The surface we are looking at belongs to a helix-turn-helix motif from Nitrosomonas. Our binder, a nanobody, covers a patch of aliphatic and aromatic side chains on its helices and connecting loops, bordered by charged residues.

Here is the target: MEKITDSSGNIFTDLGFNPEQSAIYTLRAELMSNLRKTIRERKWTQEEAAKVLNIGQSRVSDLMRGKWEKFSLDMLITLAIRVGKRIGITVV

And here is the starting nanobody: EVQLVESGGGLVQAGGSLRLSCAASGSNISENMTGWYRQAPGKQRVVVASIESNGTTMYSNSVKGRFTISRDNAKNTVYLQMNSLKPEDTAVYYCWLITSSLAAYWGQGTQVTVSS

The predicted pose of the binder on its target:
């Protein structure tokens, strides 16, 4: 048994997911991490966060527990904007 | 501590079937993304199947229609049913789990050898 923490910022590629799926999962995980950090920094209760994000408290609980796979990229972008973040895309 | 133990590998003739099992401890498979990757000698790891906490499954094109991932949450065990096996399926198969903190774990692997 071996544990890998995020060594390259792309554990999905390291596991052997194809590049397309790896990119999408990575973006979802990064947006999720940013949202969780923002909620903690603003010291919102789950009820307060639910009002700001316009989602149910059970969804906030999923978010704070890091259940990134339950949130689509579209949803994570929507939530980021609701907390006042700006989203930019760089294609290289 | 997350531990994953694979079993069920072996030698089988082309066209045959095997069922792999992955017993997990230290983490709840129903709340994490789990799956299988395989690695043949000199080749890169390739995810062949995954199952999300909500039960949604994904398969690589090379195994779609032949392999089925499933789980028994009460036994904390993930399975891979492999049907219509081909020599190109020969590899060490690893069960893996990704936590909400994006830590990945896998076991020691189980050898699957498909003879022509």

Numbering runs sequentially along each chain, with no antibody scheme. The structures are modeled, and every verdict on binding is a prediction drawn from those models, never a measurement.

At the start, the binder's Tyr37, Val47, Trp96 and Ile98 gather around a hydrophobic patch made of the target's Ile11, Phe12, Leu15 and Phe17. Its CDR loops also reach the target's Tyr25 and the stretch from Arg65 to Glu69. We compare each mutant with the best design so far, which I call the parent.

We begin with N32S and A104Y. Against the target, this mutant is predicted to perform worse than the parent. The binder's Asn32 only grazes the target's Glu69, and Ala104 brushes the target's N-terminus. Tyrosine may be too bulky there, but the mutant has no reliable pose in which to check.

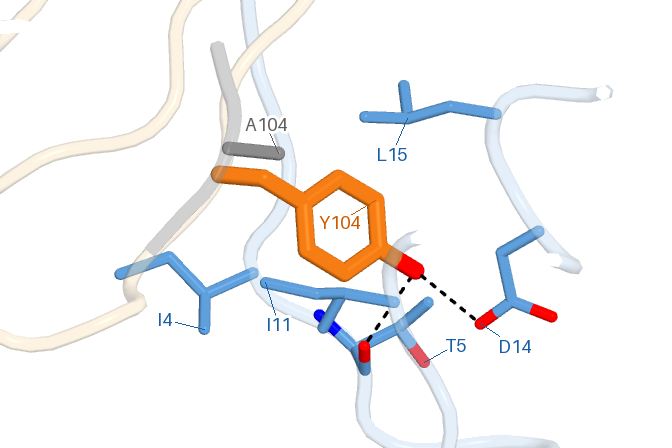
Here is A104Y, with the old side chain in gray, the new in orange, and target residues including Ile4, Ile11 and Leu15 in blue. The close-ups each come from a single predicted structure, whose polar contacts are dashed; the discussion ignores those that don't recur across predictions.

The predicted verdict for W96Q, T99I and L102I in CDR3 is greatly worsened binding. In the parent, Trp96 rests on the target's Leu15 and Phe17, Leu102 meets its Ile11 and Trp68, and Thr99 hardly participates. The mutant cannot be placed confidently. Trading a broad ring for a polar amide over hydrophobic residues is a plausible cause, though nothing isolates it.

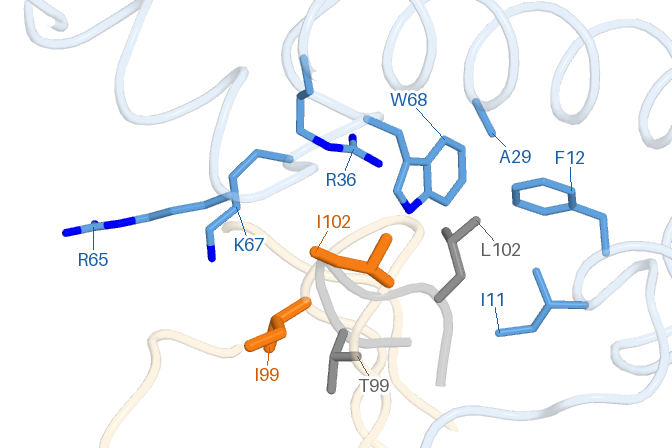
L102I and T99I appear with the target's Ile11, Phe12, Ala29 and Trp68.

After S50G and I98R, computed binding is sharply reduced. The parent's Ser50 touches the target's Phe17, while Ile98 nestles among target residues Ile11, Phe12 and Leu15. No dependable pose emerges, but burying arginine's charge in such oily surroundings would probably be costly.

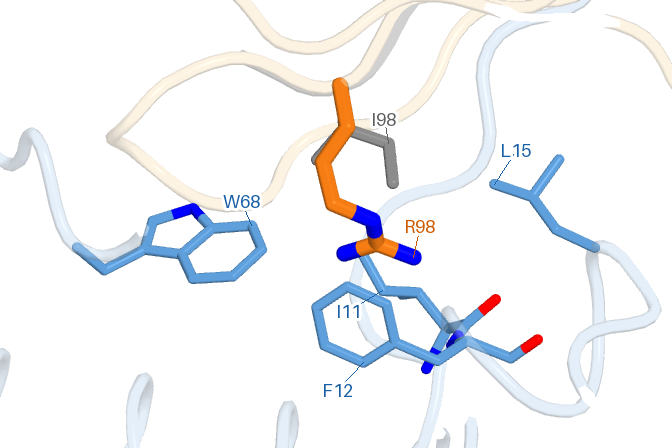
I98R is laid onto the parent's pose, beside the target's Ile11, Phe12, Leu15 and Trp68.

The mutant with S53T and A104M behaves in the model as a badly compromised binder. The parent's Ser53, in CDR2, hydrogen-bonds to the target's Glu69, and its Ala104 makes only glancing contact. Both swaps add bulk, so crowding is possible, although without a trustworthy pose the cause stays open.

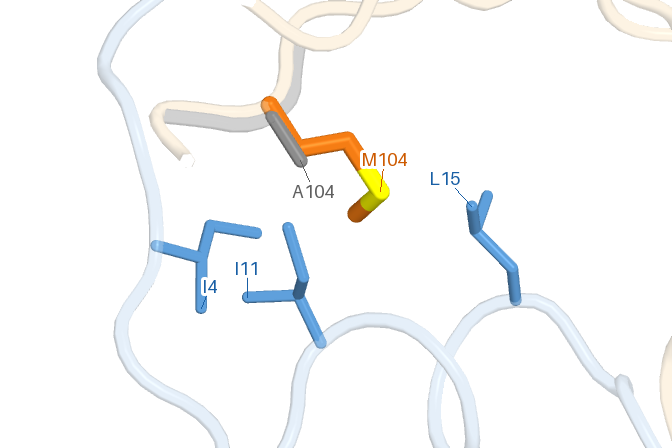
A104M is shown with the target's Ile4, Ile11 and Leu15.

With M33L and N54L installed, we expect a superior binder. The binder's Met33 touches the target's Phe17, Tyr25 and Trp68, whereas Leu33 keeps only Tyr25. Asn54 has no steady partner, but Leu54 lies against the target's Lys70, presumably using lysine's hydrocarbon stem. Elsewhere, the binder's Leu102 gains the target's Phe12, and Ser53 loses its hydrogen bond. Either swap could be responsible, and both go into the new parent.

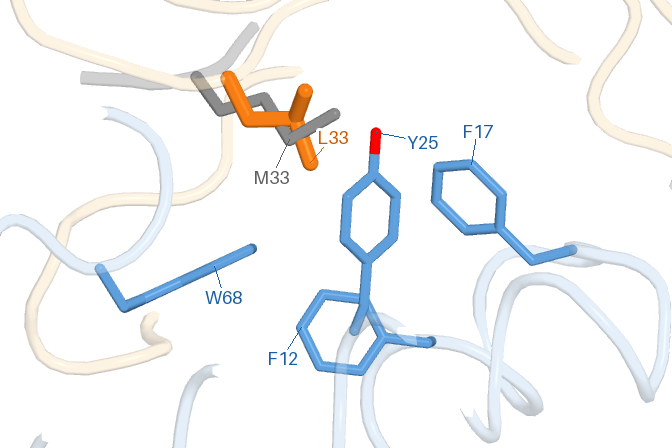
M33L sits among the target's Phe12, Phe17, Tyr25 and Trp68.

Now take T34V, S50N and A104V, which together are predicted to outperform the parent. Binder position 34 has no steady target contact before or after. Asn50 stays on the target's Phe17 and adds a hydrogen bond to its Tyr25. Ala104 by now touches the target's Ile11, and valine reaches Leu15 as well, suggesting a fuller fit to the hydrophobic patch. The binder's Ser53 also recovers hydrogen bonding to the target's Glu69. All three swaps are carried forward.

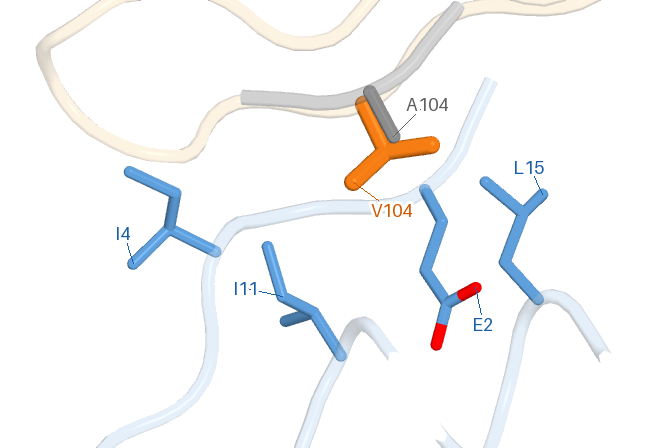
A104V appears beside the target's Glu2, Ile4, Ile11 and Leu15.

For S101V with V104Q, the computed verdict is much worse binding. The parent's Ser101 merely skims the target's Ile4, while Val104 covers the target's Ile11 and Leu15. A longer, polar glutamine probably suits that pair poorly, but the mutant's placement is too uncertain to say.

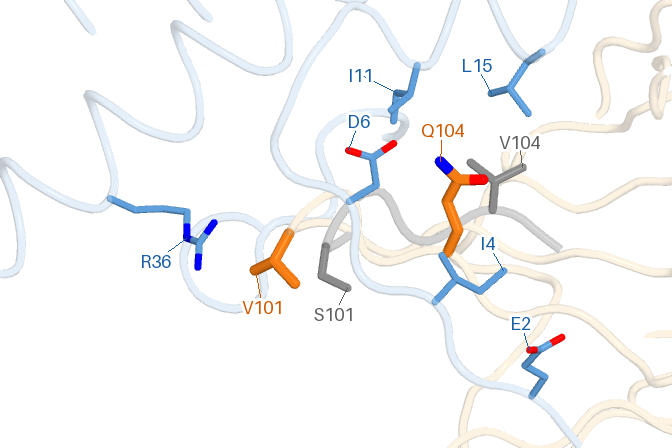
V104Q and S101V are shown with target residues including Ile4, Ile11 and Leu15.

Predicted binding after S53L and L102R falls steeply. Leu53 touches the target's Tyr25, Trp68 and Glu69 but gives up serine's hydrogen bonds. Arg102 leaves the target's Ile11 and Trp68 and forms a salt bridge with its Glu30. The pose shifts, and the backbone hydrogen bond between the binder's Val47 and the target's Gly16 disappears. The new salt bridge apparently cannot repay those losses.

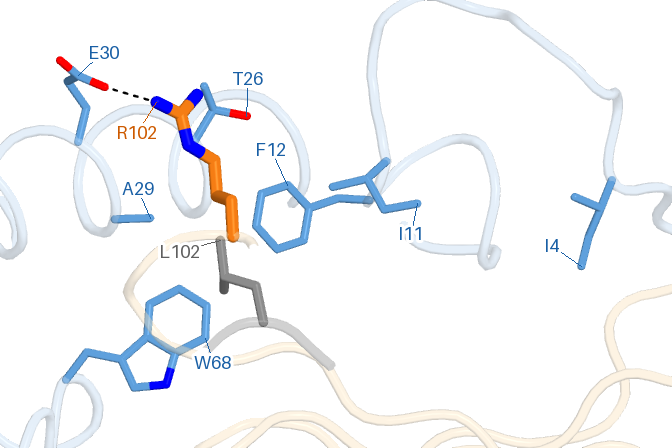
L102R is drawn with the target's Ile11, Phe12, Ala29, Glu30 and Trp68.

The mutant carrying N50Y, S53D and L54M models as a severely weakened binder. Tyr50 actually adds a hydrogen bond to the target's Gln21. However, Asp53 replaces hydrogen bonds to the target's Glu69 with a nearby like charge, and Met54 nearly lets go of the target's Lys70. The binder's Glu31 and Glu52 also lose salt bridges, so poorer electrostatics may outweigh the gain.

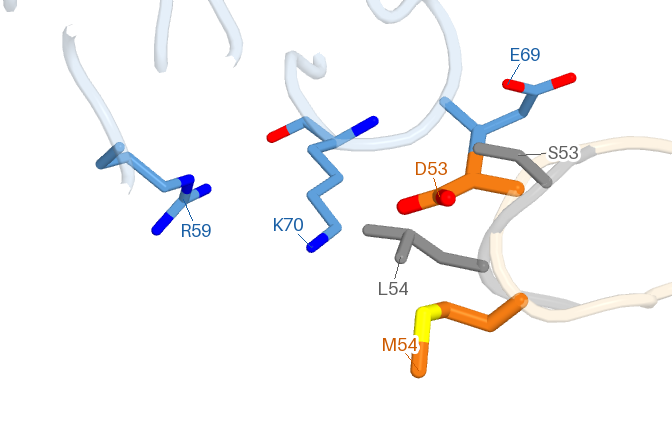
S53D and L54M appear with the target's Arg59, Glu69 and Lys70.

With L54Y and V104T in place, the prediction is an inferior binder. Tyr54 stays against the target's Lys70 and adds a hydrogen bond to its Arg59. Thr104 keeps the target's Leu15 but loses Ile11. Threonine resembles valine with a hydroxyl replacing a methyl, so lost hydrophobic contact is a reasonable suspect, though tyrosine may contribute.

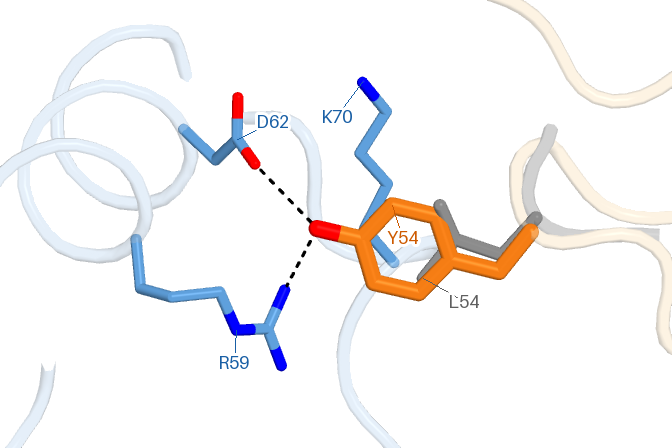
L54Y is shown beside the target's Arg59, Asp62 and Lys70.

Against the target, S53D with V104A is predicted to perform far worse than the parent. This time Asp53 hydrogen-bonds to the target's backbone at Trp68 and Glu69, so repulsion alone cannot explain both aspartate mutants. Ala104 gives up valine's hold on the target's Ile11 and Leu15, and the binder's Glu31 loses its salt bridge to the target's Lys70. Either loss could matter.

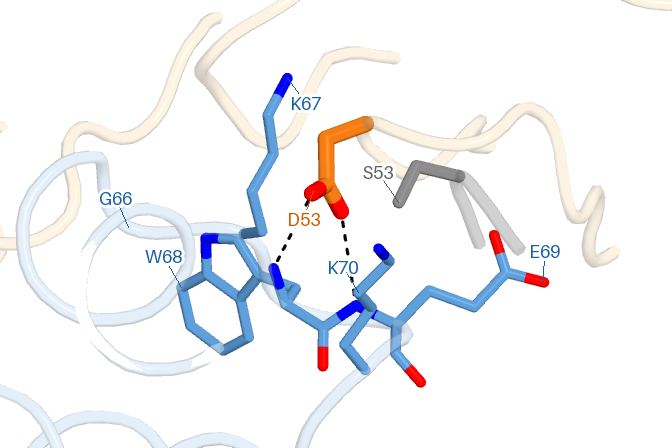
S53D appears alongside the target's stretch from Gly66 to Lys70.

The modeled verdict on L102E and Y105W is worsened binding. The parent's Leu102 spans the target's Ile11, Ala29 and Trp68, and glutamate retains only Ile11. Trp105 keeps tyrosine's contact with the target's Met1 and adds Lys3. Extra contact at the target's N-terminus seems not to compensate for a charge at a hydrophobic site.

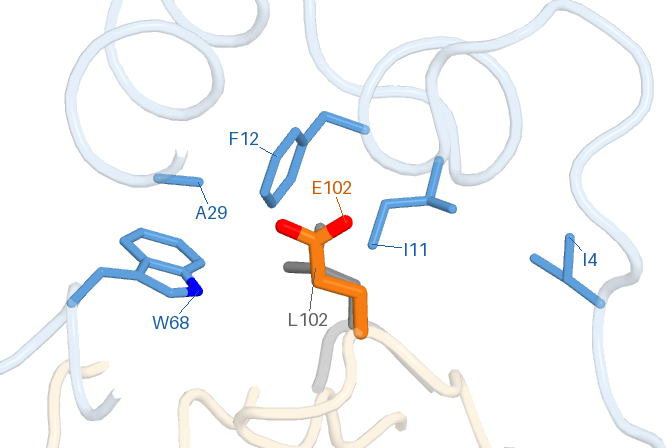
L102E is drawn among the target's Ile11, Phe12, Ala29 and Trp68.

After M58Y and S100P, predicted binding improves. Tyr58 leans on the target's Gln21, just as methionine does. Pro100 keeps contact with the target's Lys67 and gains a backbone hydrogen bond to its Trp68. Proline restricts the backbone and may hold CDR3 in a suitable shape, although we cannot separate the two swaps. Both join the parent.

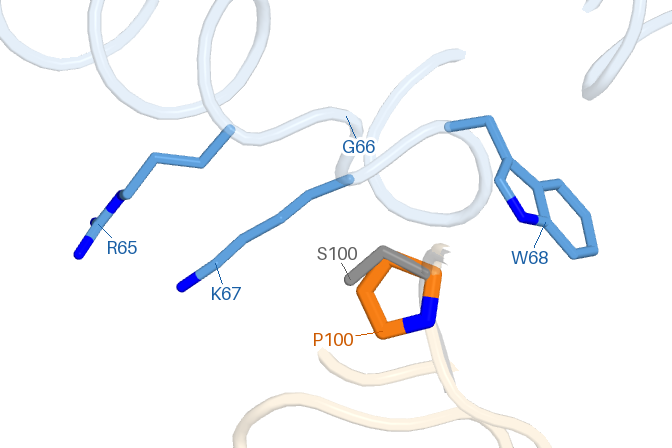
S100P is shown with the target's Arg65, Gly66, Lys67 and Trp68.

The mutant with L33Y and L102M comes out of the model as a much poorer binder. The parent's Leu33 touches the target's Tyr25, and Leu102 fits among target residues Ile11, Phe12, Ala29 and Trp68. Both replacements are largely hydrophobic, which suggests that shape matters too, but there is no convincing pose to inspect.

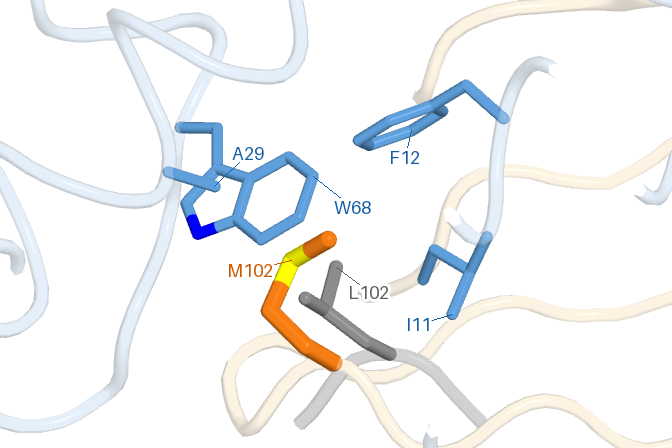
L102M appears with the target's Ile11, Phe12, Ala29 and Trp68.

With E31R and S53N installed, we expect a far inferior binder. The parent's Glu31 now only brushes the target, and arginine finds no steady partner. Asn53 exchanges serine's bonds to the target's Glu69 for one to the backbone of its Trp68, while the binder's Pro100 loses its contacts. A change in CDR2 may thus disturb CDR3, since both hold the same target segment.

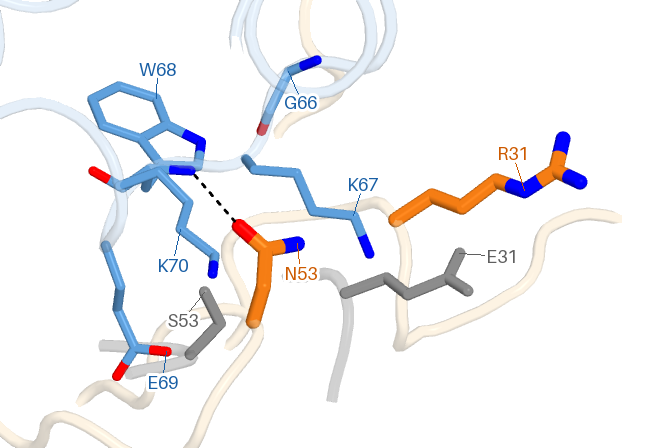
S53N and E31R are drawn beside target residues Gly66 through Lys70.

The L33F and L54N mutant is predicted to perform far below the parent. Phe33 reaches beyond the target's Tyr25 to its Phe12, Phe17 and Trp68. But Asn54 loses the target's Lys70, and the binder's Ser53 loses its backbone hydrogen bond to the target's Glu69. The larger ring may displace CDR2, or Leu54 may simply be missed.

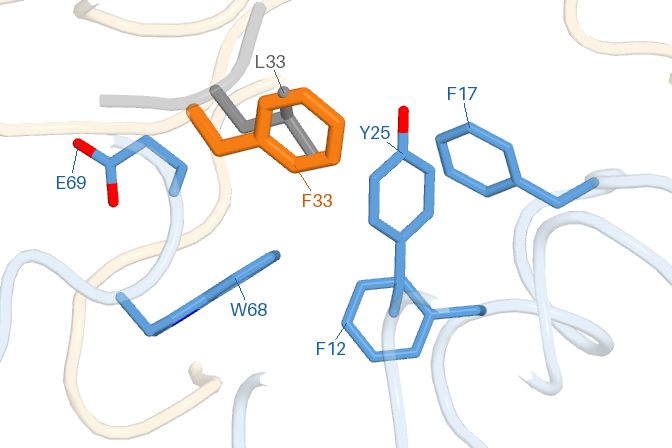
L33F sits with the target's Phe12, Phe17, Tyr25, Trp68 and Glu69.

For E31R, L54R and P100K, the computed verdict is greatly worsened binding. The binder's Arg31 approaches the target's Lys67, and its Arg54 approaches the target's Arg28. Lys100 lacks proline's backbone hydrogen bond to the target's Trp68. All three swaps bring positive charge toward basic residues, making repulsion a likely contributor.

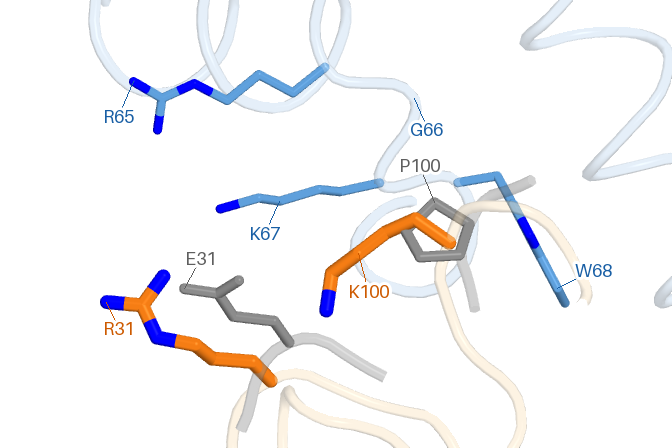
P100K and E31R appear with the target's Arg65, Gly66, Lys67 and Trp68.

The best design overall therefore carries M33L, T34V, S50N, N54L, M58Y, S100P and A104V. It is predicted to bind far better than the start, with moderate confidence in the modeled interface.

Here is its sequence: EVQLVESGGGLVQAGGSLRLSCAASGSNISENLVGWYRQAPGKQRVVVANIESLGTTYYSNSVKGRFTISRDNAKNTVYLQMNSLKPEDTAVYYCWLITPSLAVYWGQGTQVTVSS

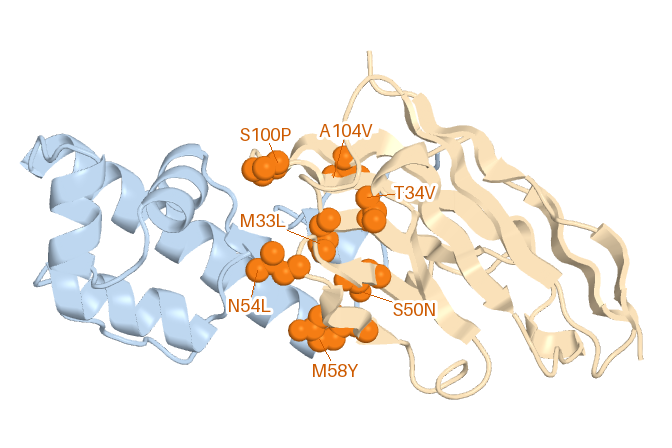
The whole final complex shows the target in pale blue, the binder in pale orange, and side chains that differ from the start as orange spheres.

So what does this target want? Because the swaps come in groups, each preference is an inference. The predictions favor hydrophobic cover for the target's Ile11, Phe12, Leu15 and Phe17, supplied by the binder's Trp96, Ile98, Leu102 and a compact Val104, with framework support from Tyr37, Arg45 and Val47. Around the target's Tyr25, they favor a modest leucine at binder position 33 and hydrogen-bonding partners in Asn50 and Glu52, with Tyr58 on the target's nearby Gln21. Along the target's Lys67 to Lys70, they favor the binder's small, hydrogen-bonding Ser53, nonpolar Leu54 and rigid Pro100.

The predictions argue against polar or charged side chains on the hydrophobic patch, aromatic rings at binder position 33, anything larger than serine at 53, and positive charge near the target's Arg28 and Lys67. Above all, they favor adding contacts while the central packing and the hydrogen bonds around it stay in place.